Side-chain preferences of a minibinder against the ferredoxin of carbazole 1,9a-dioxygenase

The binder covers a patch of loops, short strands and helix on the ferredoxin component of carbazole 1,9a-dioxygenase from Actinomycetes. Methionine, proline, valine, leucine and tyrosine side chains lie there alongside acidic residues and a lysine.

Target sequence: MNRHSAGQSTPVRVATLDQLKPGVPTAFDVDGDEVMVVRDGDSVYAISNLCSHAEAYLDMGVFHAESLEIECPLHVGRFDVRTGAPTALPCVLPVRAYDVVVDGTEILVAPKEAD

Starting binder, 77 residues in three helices: GKSYSEEEKKELAEFQKRANEVAYKNLLKYAGGNEEEAKESQKEVLKAKLEKLKKRPPSIPIKIMYDSAAARLEKLN

This is the structural model for those sequences.
């Protein structure tokens, strides 16, 4: 077992719902990880802000609300904001997805369980 | 870093213009069609993005993203 932990992580409060403008991807620090968070209605999604294909920041991309995809600003690649899975070439490697809990008005973000 | 042609730089800037327009449309929807509220919201978003971009390692894409966000913010003022 390698040194990065598969144990539980304490969720990190990143914003309130009012602070997170719907449909506008926004980056936050989550325990040293840069995480893109986007709100669609009452749903909140979080994936790594770093594009797996290129040196790009997904919070500077285009959020496609109807397909729940974020479009990378340097290439035509897209990722599913729910899973981090690549959905359009040239992106072939996923980005990390995060669990999101809304507790009252507080948005809490934690890494998903390690595979 | 990687070098970028003038065409590639233009494409990056045009992407950022589209990204700002999509973000504005989303803010306008959230504001119930209230243009002044959407403008104020986008100013807040852009100011925060500019602060983060200042802290990133310099690169041609970062400069273009910064300049595009700053230009958008100026037009909203």

All structures and outcomes here are computed rather than measured, and each change in binding reflects how a structure prediction model rates that mutant's interface. Every substitution is made in the binder and judged against the parent, the best design up to that point. Residues of the ferredoxin are always marked as the target's.

The first mutant is p.Arg56Asn. Arg56, in the loop after helix 2, forms a salt bridge with target Glu34 and rests against target Tyr57. Predicted affinity falls. Asparagine only grazes the tyrosine, and several hydrogen bonds to the target backbone disappear elsewhere, although other contacts form. A short, neutral side chain probably cannot replace arginine's reach and charge.

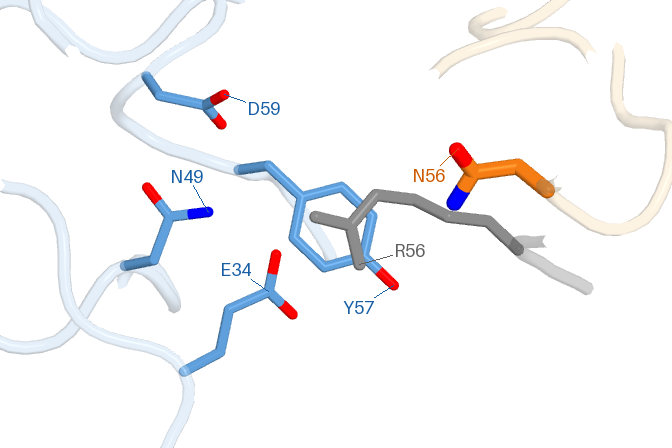
The p.Arg56Asn site, with the old side chain in gray, the new one in orange, and target Glu34, Asn49, Tyr57 and Asp59 in blue. Only one of the repeated predictions is pictured each time, with dashes for its possible hydrogen bonds; only those that persist from model to model count as bonds in the text.

In helix 2, p.Glu44Arg replaces a glutamate that makes a salt bridge with target Lys21. The substitution is computed to be strongly unfavorable. The mutant cannot be placed on the target with confidence, so its contacts are unknown. Repulsion between the arginine and the target's lysine is a plausible cause.

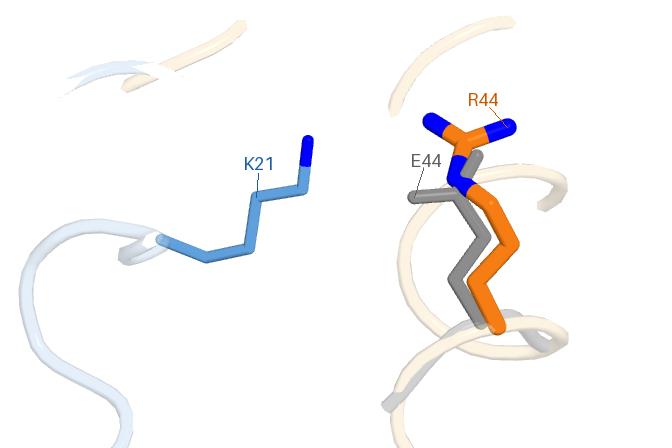
The p.Glu44Arg mutant laid onto the parent's pose, beside target Lys21.

Gln16 of helix 1 hydrogen-bonds to the backbone of target Met60, and p.Gln16Met exchanges its amide for a thioether. Predicted affinity rises, and this mutant becomes the parent. Met16 lies against target Met60, while binder Lys49 gains a salt bridge with target Asp59. A flexible, nonpolar side chain seems to suit the target's methionine, and the new charge pair may also contribute.

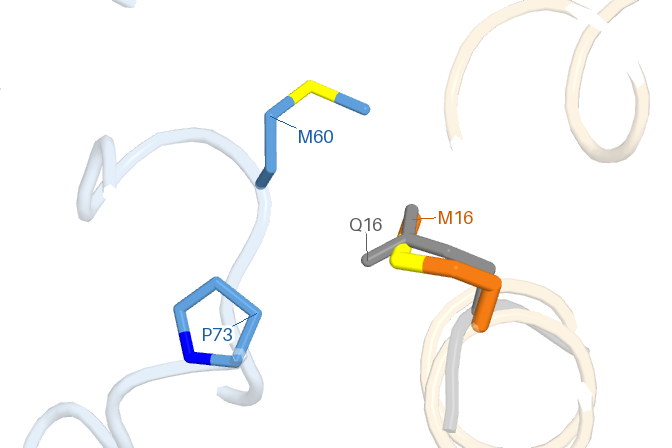
Close-up of p.Gln16Met with target Met60 and Pro73.

The mutant p.Met65Ile alters a helix 3 residue that touches target Met60 and Pro73. It underperforms in silico. Isoleucine keeps the methionine contact but misses the proline, and binder Lys49 loses its hydrogen bonds and salt bridge. The shorter, branched side chain is probably unable to span both target residues.

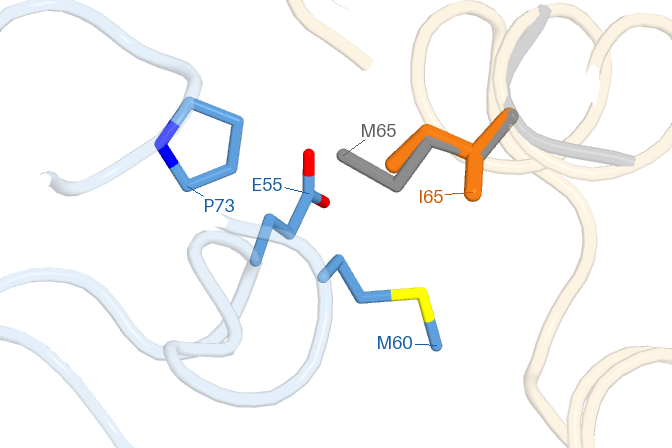
Target Glu55, Met60 and Pro73 around p.Met65Ile.

Ser41 in helix 2 makes only glancing contact with target Lys21 in the parent. Replacing it through p.Ser41Arg is expected to hurt binding. Arginine touches the lysine more fully, but this brings two positive charges together, which likely costs more than the added contact returns.

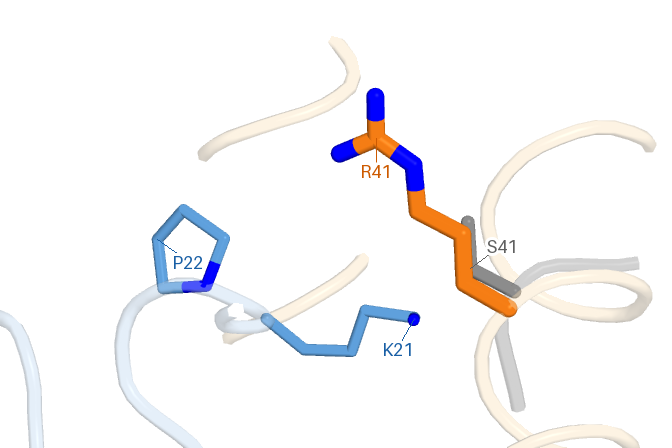
The p.Ser41Arg substitution beside target Lys21 and Pro22.

With p.Arg56Val, a small hydrophobic residue replaces the loop arginine that pairs with target Glu34 and leans on target Tyr57. The change is computed to be unfavorable. Valine preserves the tyrosine contact but cannot form the salt bridge. Together with the asparagine result, this suggests that the charge pair matters here.

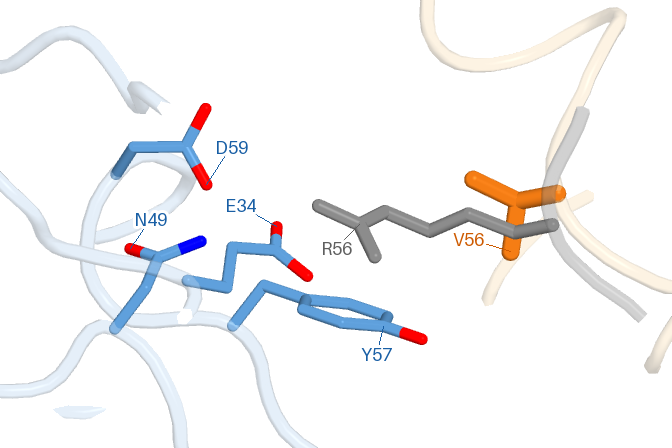
View of p.Arg56Val with target Glu34, Asn49, Tyr57 and Asp59.

In helix 1, p.Leu12Tyr changes a leucine that sits against target Pro73 and Leu74. Predicted affinity falls sharply. Tyrosine retains only the leucine contact. Binder Phe15 also separates from target Gly61, and binder Lys49 loses its salt bridge with target Asp59. The large, polar-tipped ring may shift the binder on this nonpolar loop.

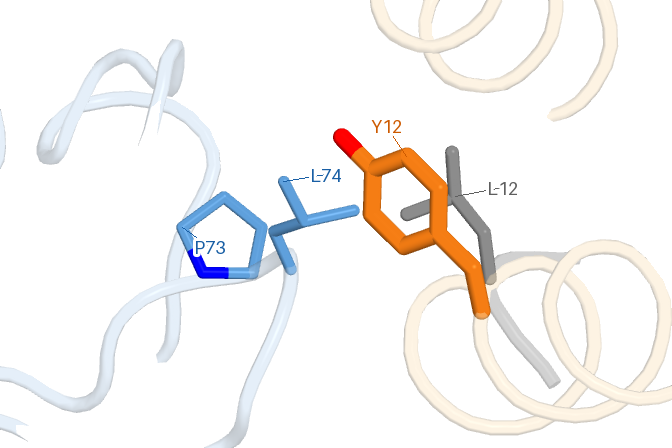
The p.Leu12Tyr site with target Pro73 and Leu74.

The substitution p.Ser41Ala removes the hydroxyl from the serine that skims target Lys21. Predicted affinity is essentially unchanged, and the parent is kept. Alanine makes equally faint contact, so the hydroxyl appears to contribute little.

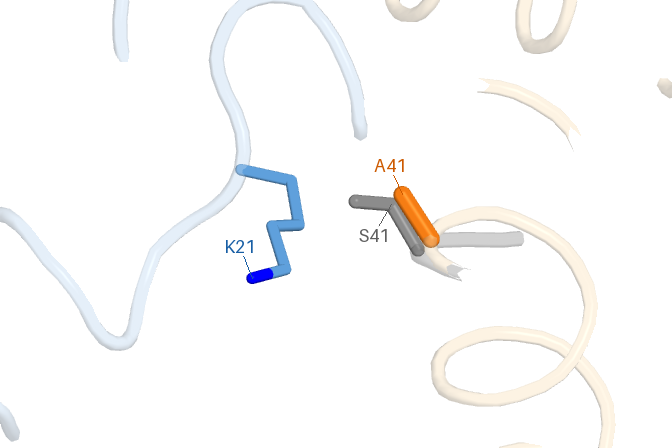
Close-up of p.Ser41Ala and target Lys21.

Lys49 in helix 2 hydrogen-bonds to the backbones of target Pro25 and Asp59, forms a salt bridge with that aspartate, and lies along target Met60. The mutant p.Lys49Met underperforms in silico. Methionine keeps only the contact with target Met60. It mimics lysine's hydrocarbon stem, so the loss probably comes from the missing amino group.

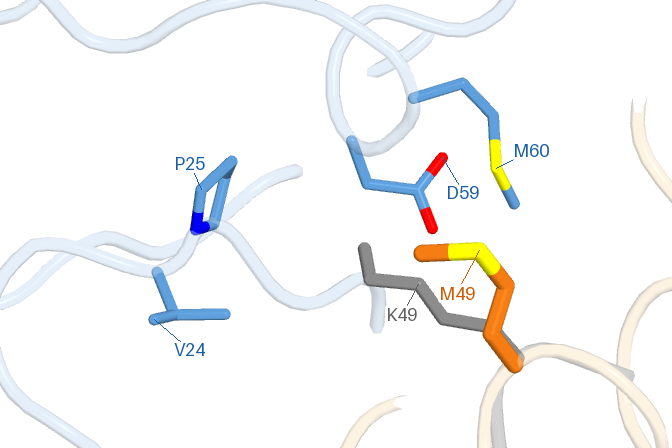
Target Val24, Pro25, Asp59 and Met60 around p.Lys49Met.

At the same position, p.Lys49Val puts a short, branched residue in place of the lysine that links target Pro25, Asp59 and Met60. This is expected to hurt. Valine touches target Met60 but makes no polar bonds, while binder Val45 loses target Lys21 and binder Leu53 loses target Met60. Nonpolar contact alone again seems insufficient.

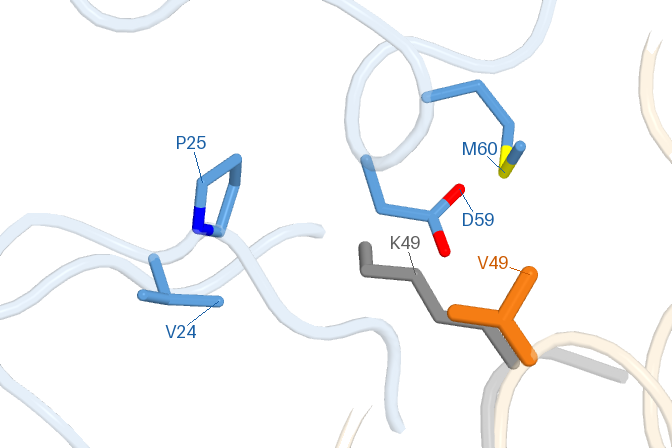
View of p.Lys49Val with target Val24, Pro25, Asp59 and Met60.

The mutant p.Leu12Phe places a plain aromatic ring where leucine meets target Pro73 and Leu74. It is computed to be unfavorable, though less so than tyrosine. Phenylalanine reaches both target residues, but binder Met65 loses its contact with the proline. Both aromatic results point to limited room at this position.

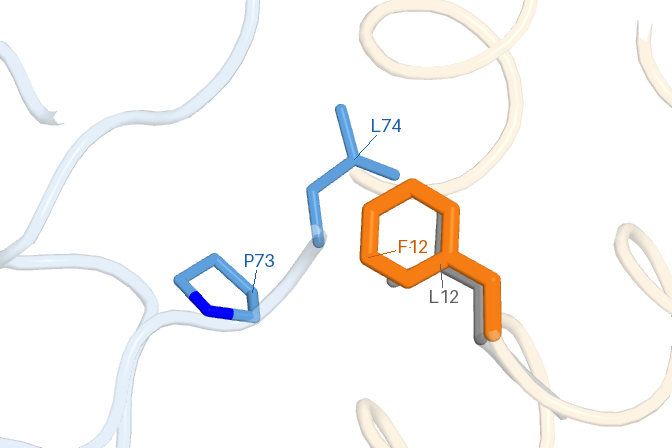
The p.Leu12Phe substitution next to target Pro73 and Leu74.

Ser59, in the loop before helix 3, lies just within reach of target Glu55, and p.Ser59Lys gives it a long, basic side chain. Predicted affinity falls steeply. The new lysine contacts the glutamate and forms a salt bridge with it, but binder Lys49 loses its salt bridge with target Asp59 and its contact with target Met60. The new charge pair may come at the expense of more valuable interactions.

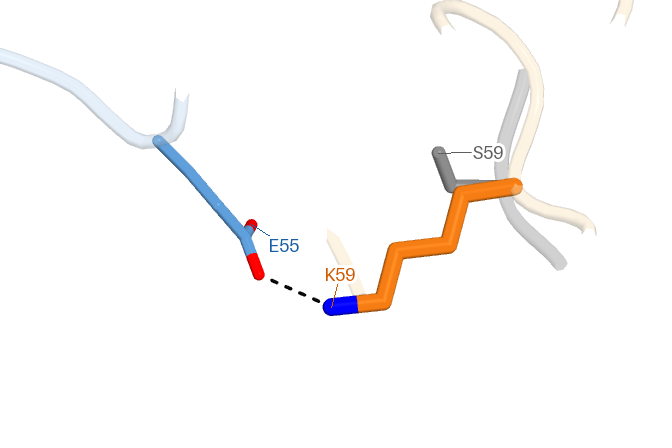
Close-up of p.Ser59Lys with target Glu55.

In p.Met65Leu, leucine replaces the methionine that spans target Met60 and Pro73. The mutant underperforms by a wide margin in silico. Like isoleucine, leucine keeps only target Met60. Binder Met16 loses that same methionine, binder Leu27 loses target Lys21, and binder Lys49 loses its salt bridge, although binder Lys29 gains one with target Glu66. Branched side chains appear to fit poorly here and to unsettle other contacts.

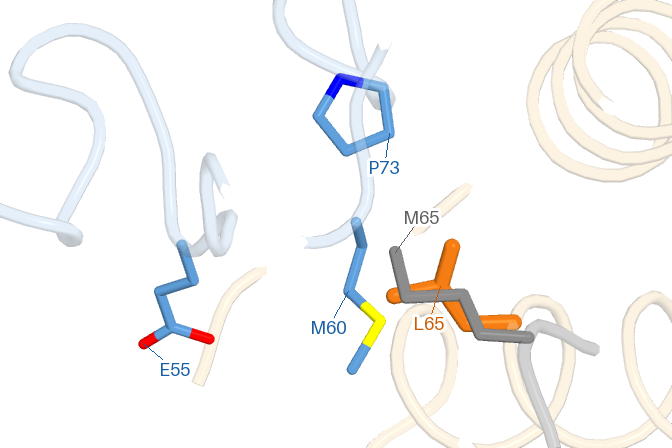
The p.Met65Leu site with target Glu55, Met60 and Pro73.

Asn26 in helix 1 rests on target Gly23 and hydrogen-bonds to its backbone. The substitution p.Asn26His is computed to be favorable, and it joins Met16 in the new parent. Histidine stays against the glycine without the hydrogen bond. A larger, flat group may cover this exposed backbone better, but the contacts alone do not explain the gain.

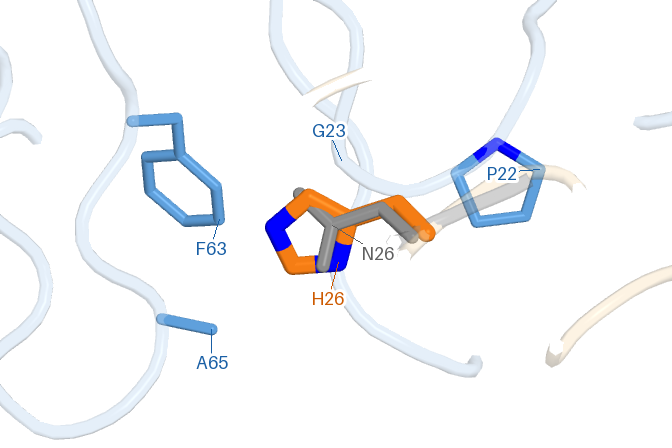
Target Pro22, Gly23, Phe63 and Ala65 around p.Asn26His.

The mutant p.Pro61Phe changes a helix 3 proline that touches target Leu74. Predicted affinity holds about level, so the proline stays. Phenylalanine meets the same leucine, while binder Leu53 parts from target Met60. The extra bulk finds no new partner, which may be why it adds nothing.

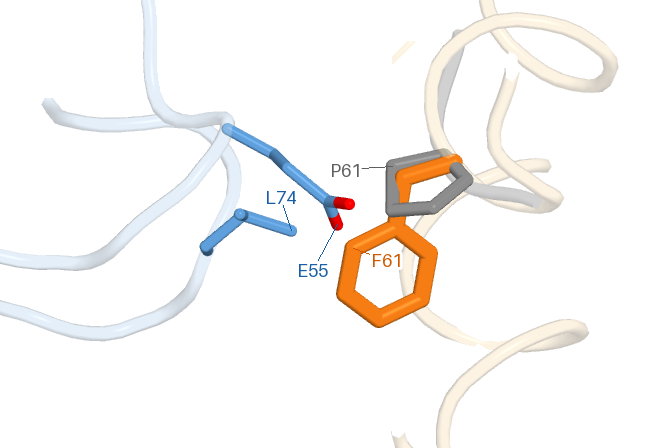
View of p.Pro61Phe with target Glu55 and Leu74.

With p.Glu44Tyr, a neutral aromatic residue replaces the glutamate paired with target Lys21. The mutant roughly matches the parent in silico and is not carried forward. Tyrosine only brushes target Gln19 and Lys21. The salt bridge thus looks dispensable, and the earlier arginine penalty more likely comes from adding a positive charge than from removing a negative one.

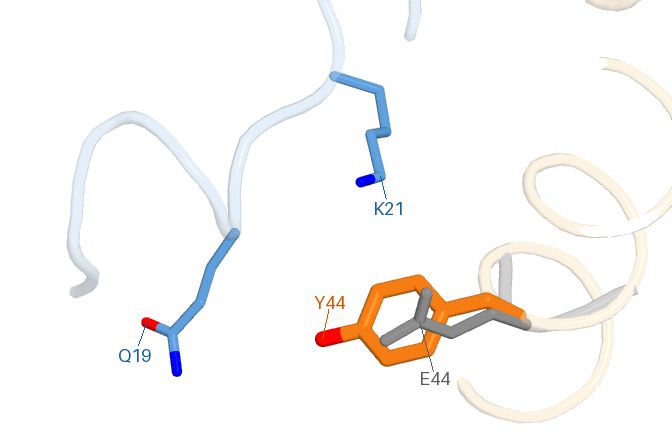
The p.Glu44Tyr substitution beside target Gln19 and Lys21.

The substitution p.His26Arg exchanges the histidine lying on target Gly23 for a longer, charged residue. It is computed to be about neutral, and His26 remains. Arginine covers the glycine and hydrogen-bonds to the backbones of target Gly23 and Phe63, but binder Val22 loses target Val62 and binder Met65 loses target Pro73. These gains and losses may cancel.

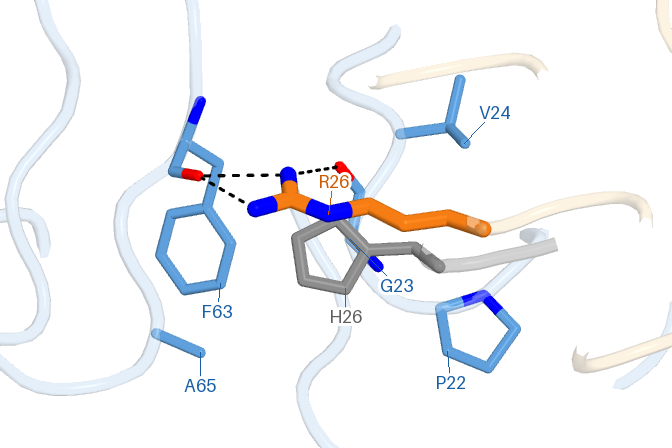
Close-up of p.His26Arg with target Pro22, Gly23, Val24, Phe63 and Ala65.

Arg18 in helix 1 forms a salt bridge with target Glu71, and p.Arg18Tyr removes its charge. This is expected neither to help nor to hurt appreciably, and the parent stands. Tyrosine settles against target Val62 instead, and that nonpolar contact may offset the lost pairing.

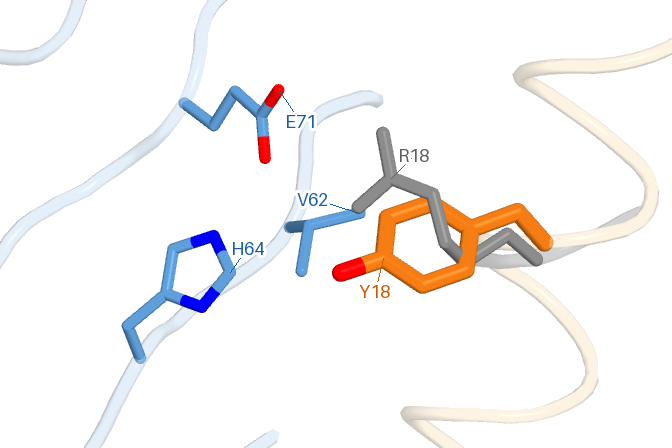
Target Val62, His64 and Glu71 around p.Arg18Tyr.

In p.Arg18Lys, the arginine paired with target Glu71 becomes a different basic residue. Predicted affinity hardly moves, and Arg18 is retained. Lysine keeps the salt bridge and also touches target Val62. This position apparently accepts several long side chains without much preference.

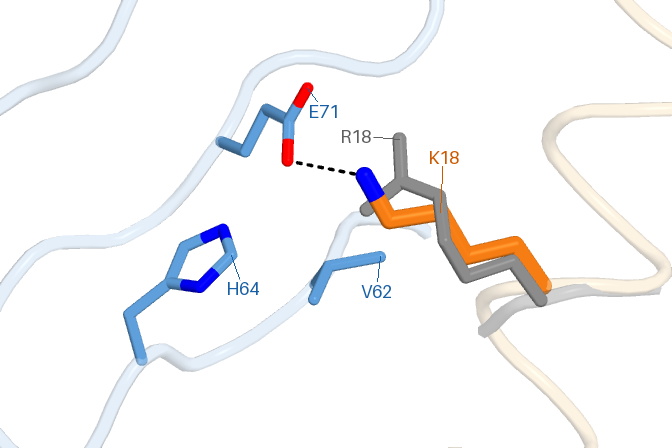
The p.Arg18Lys site with target Val62, His64 and Glu71.

The best design overall is p.Gln16Met/p.Asn26His. It far outperforms the starting binder in silico, and its interface is modelled with confidence.

Final sequence: GKSYSEEEKKELAEFMKRANEVAYKHLLKYAGGNEEEAKESQKEVLKAKLEKLKKRPPSIPIKIMYDSAAARLEKLN

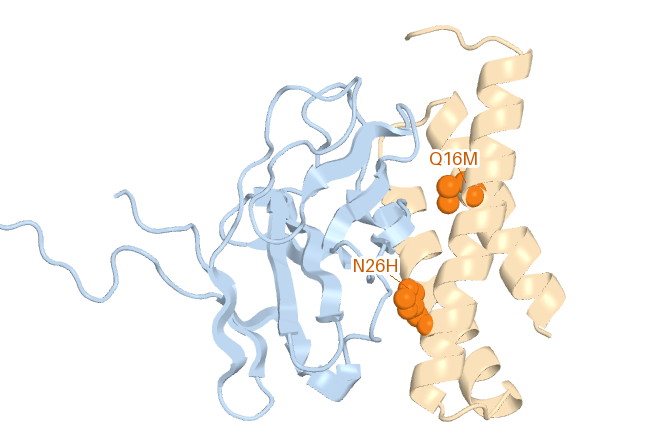
The whole final complex, with the target in pale blue, the binder in pale orange, and the side chains from p.Gln16Met/p.Asn26His as orange spheres.

The predictions favor a binder that covers target Met60, Pro73 and Leu74 with closely fitting nonpolar side chains. That means methionine at binder position 16, unbranched methionine at 65, and leucine rather than an aromatic residue at 12. Binder Phe15 lies across target Gly61, Val62 and Glu71 through Pro73 and looks central, although no mutant tests it. Beside this patch, the predictions favor long, basic side chains, with binder Lys49 reaching target Asp59 and nearby backbone, and binder Arg56 reaching target Glu34. Over target Gly23, histidine is preferred to asparagine at binder position 26, and arginine does about as well as histidine.

There is more freedom at binder positions 18 and 61, and alanine at 41 or tyrosine at 44 is tolerated. The changes to avoid, according to the predictions, are arginine near target Lys21 at binder position 41 or 44, loss of the positive charge at 49 or 56, branching at 65, aromatic bulk at 12, and lysine at 59, whose added salt bridge comes with lost contacts at target Asp59 and Met60.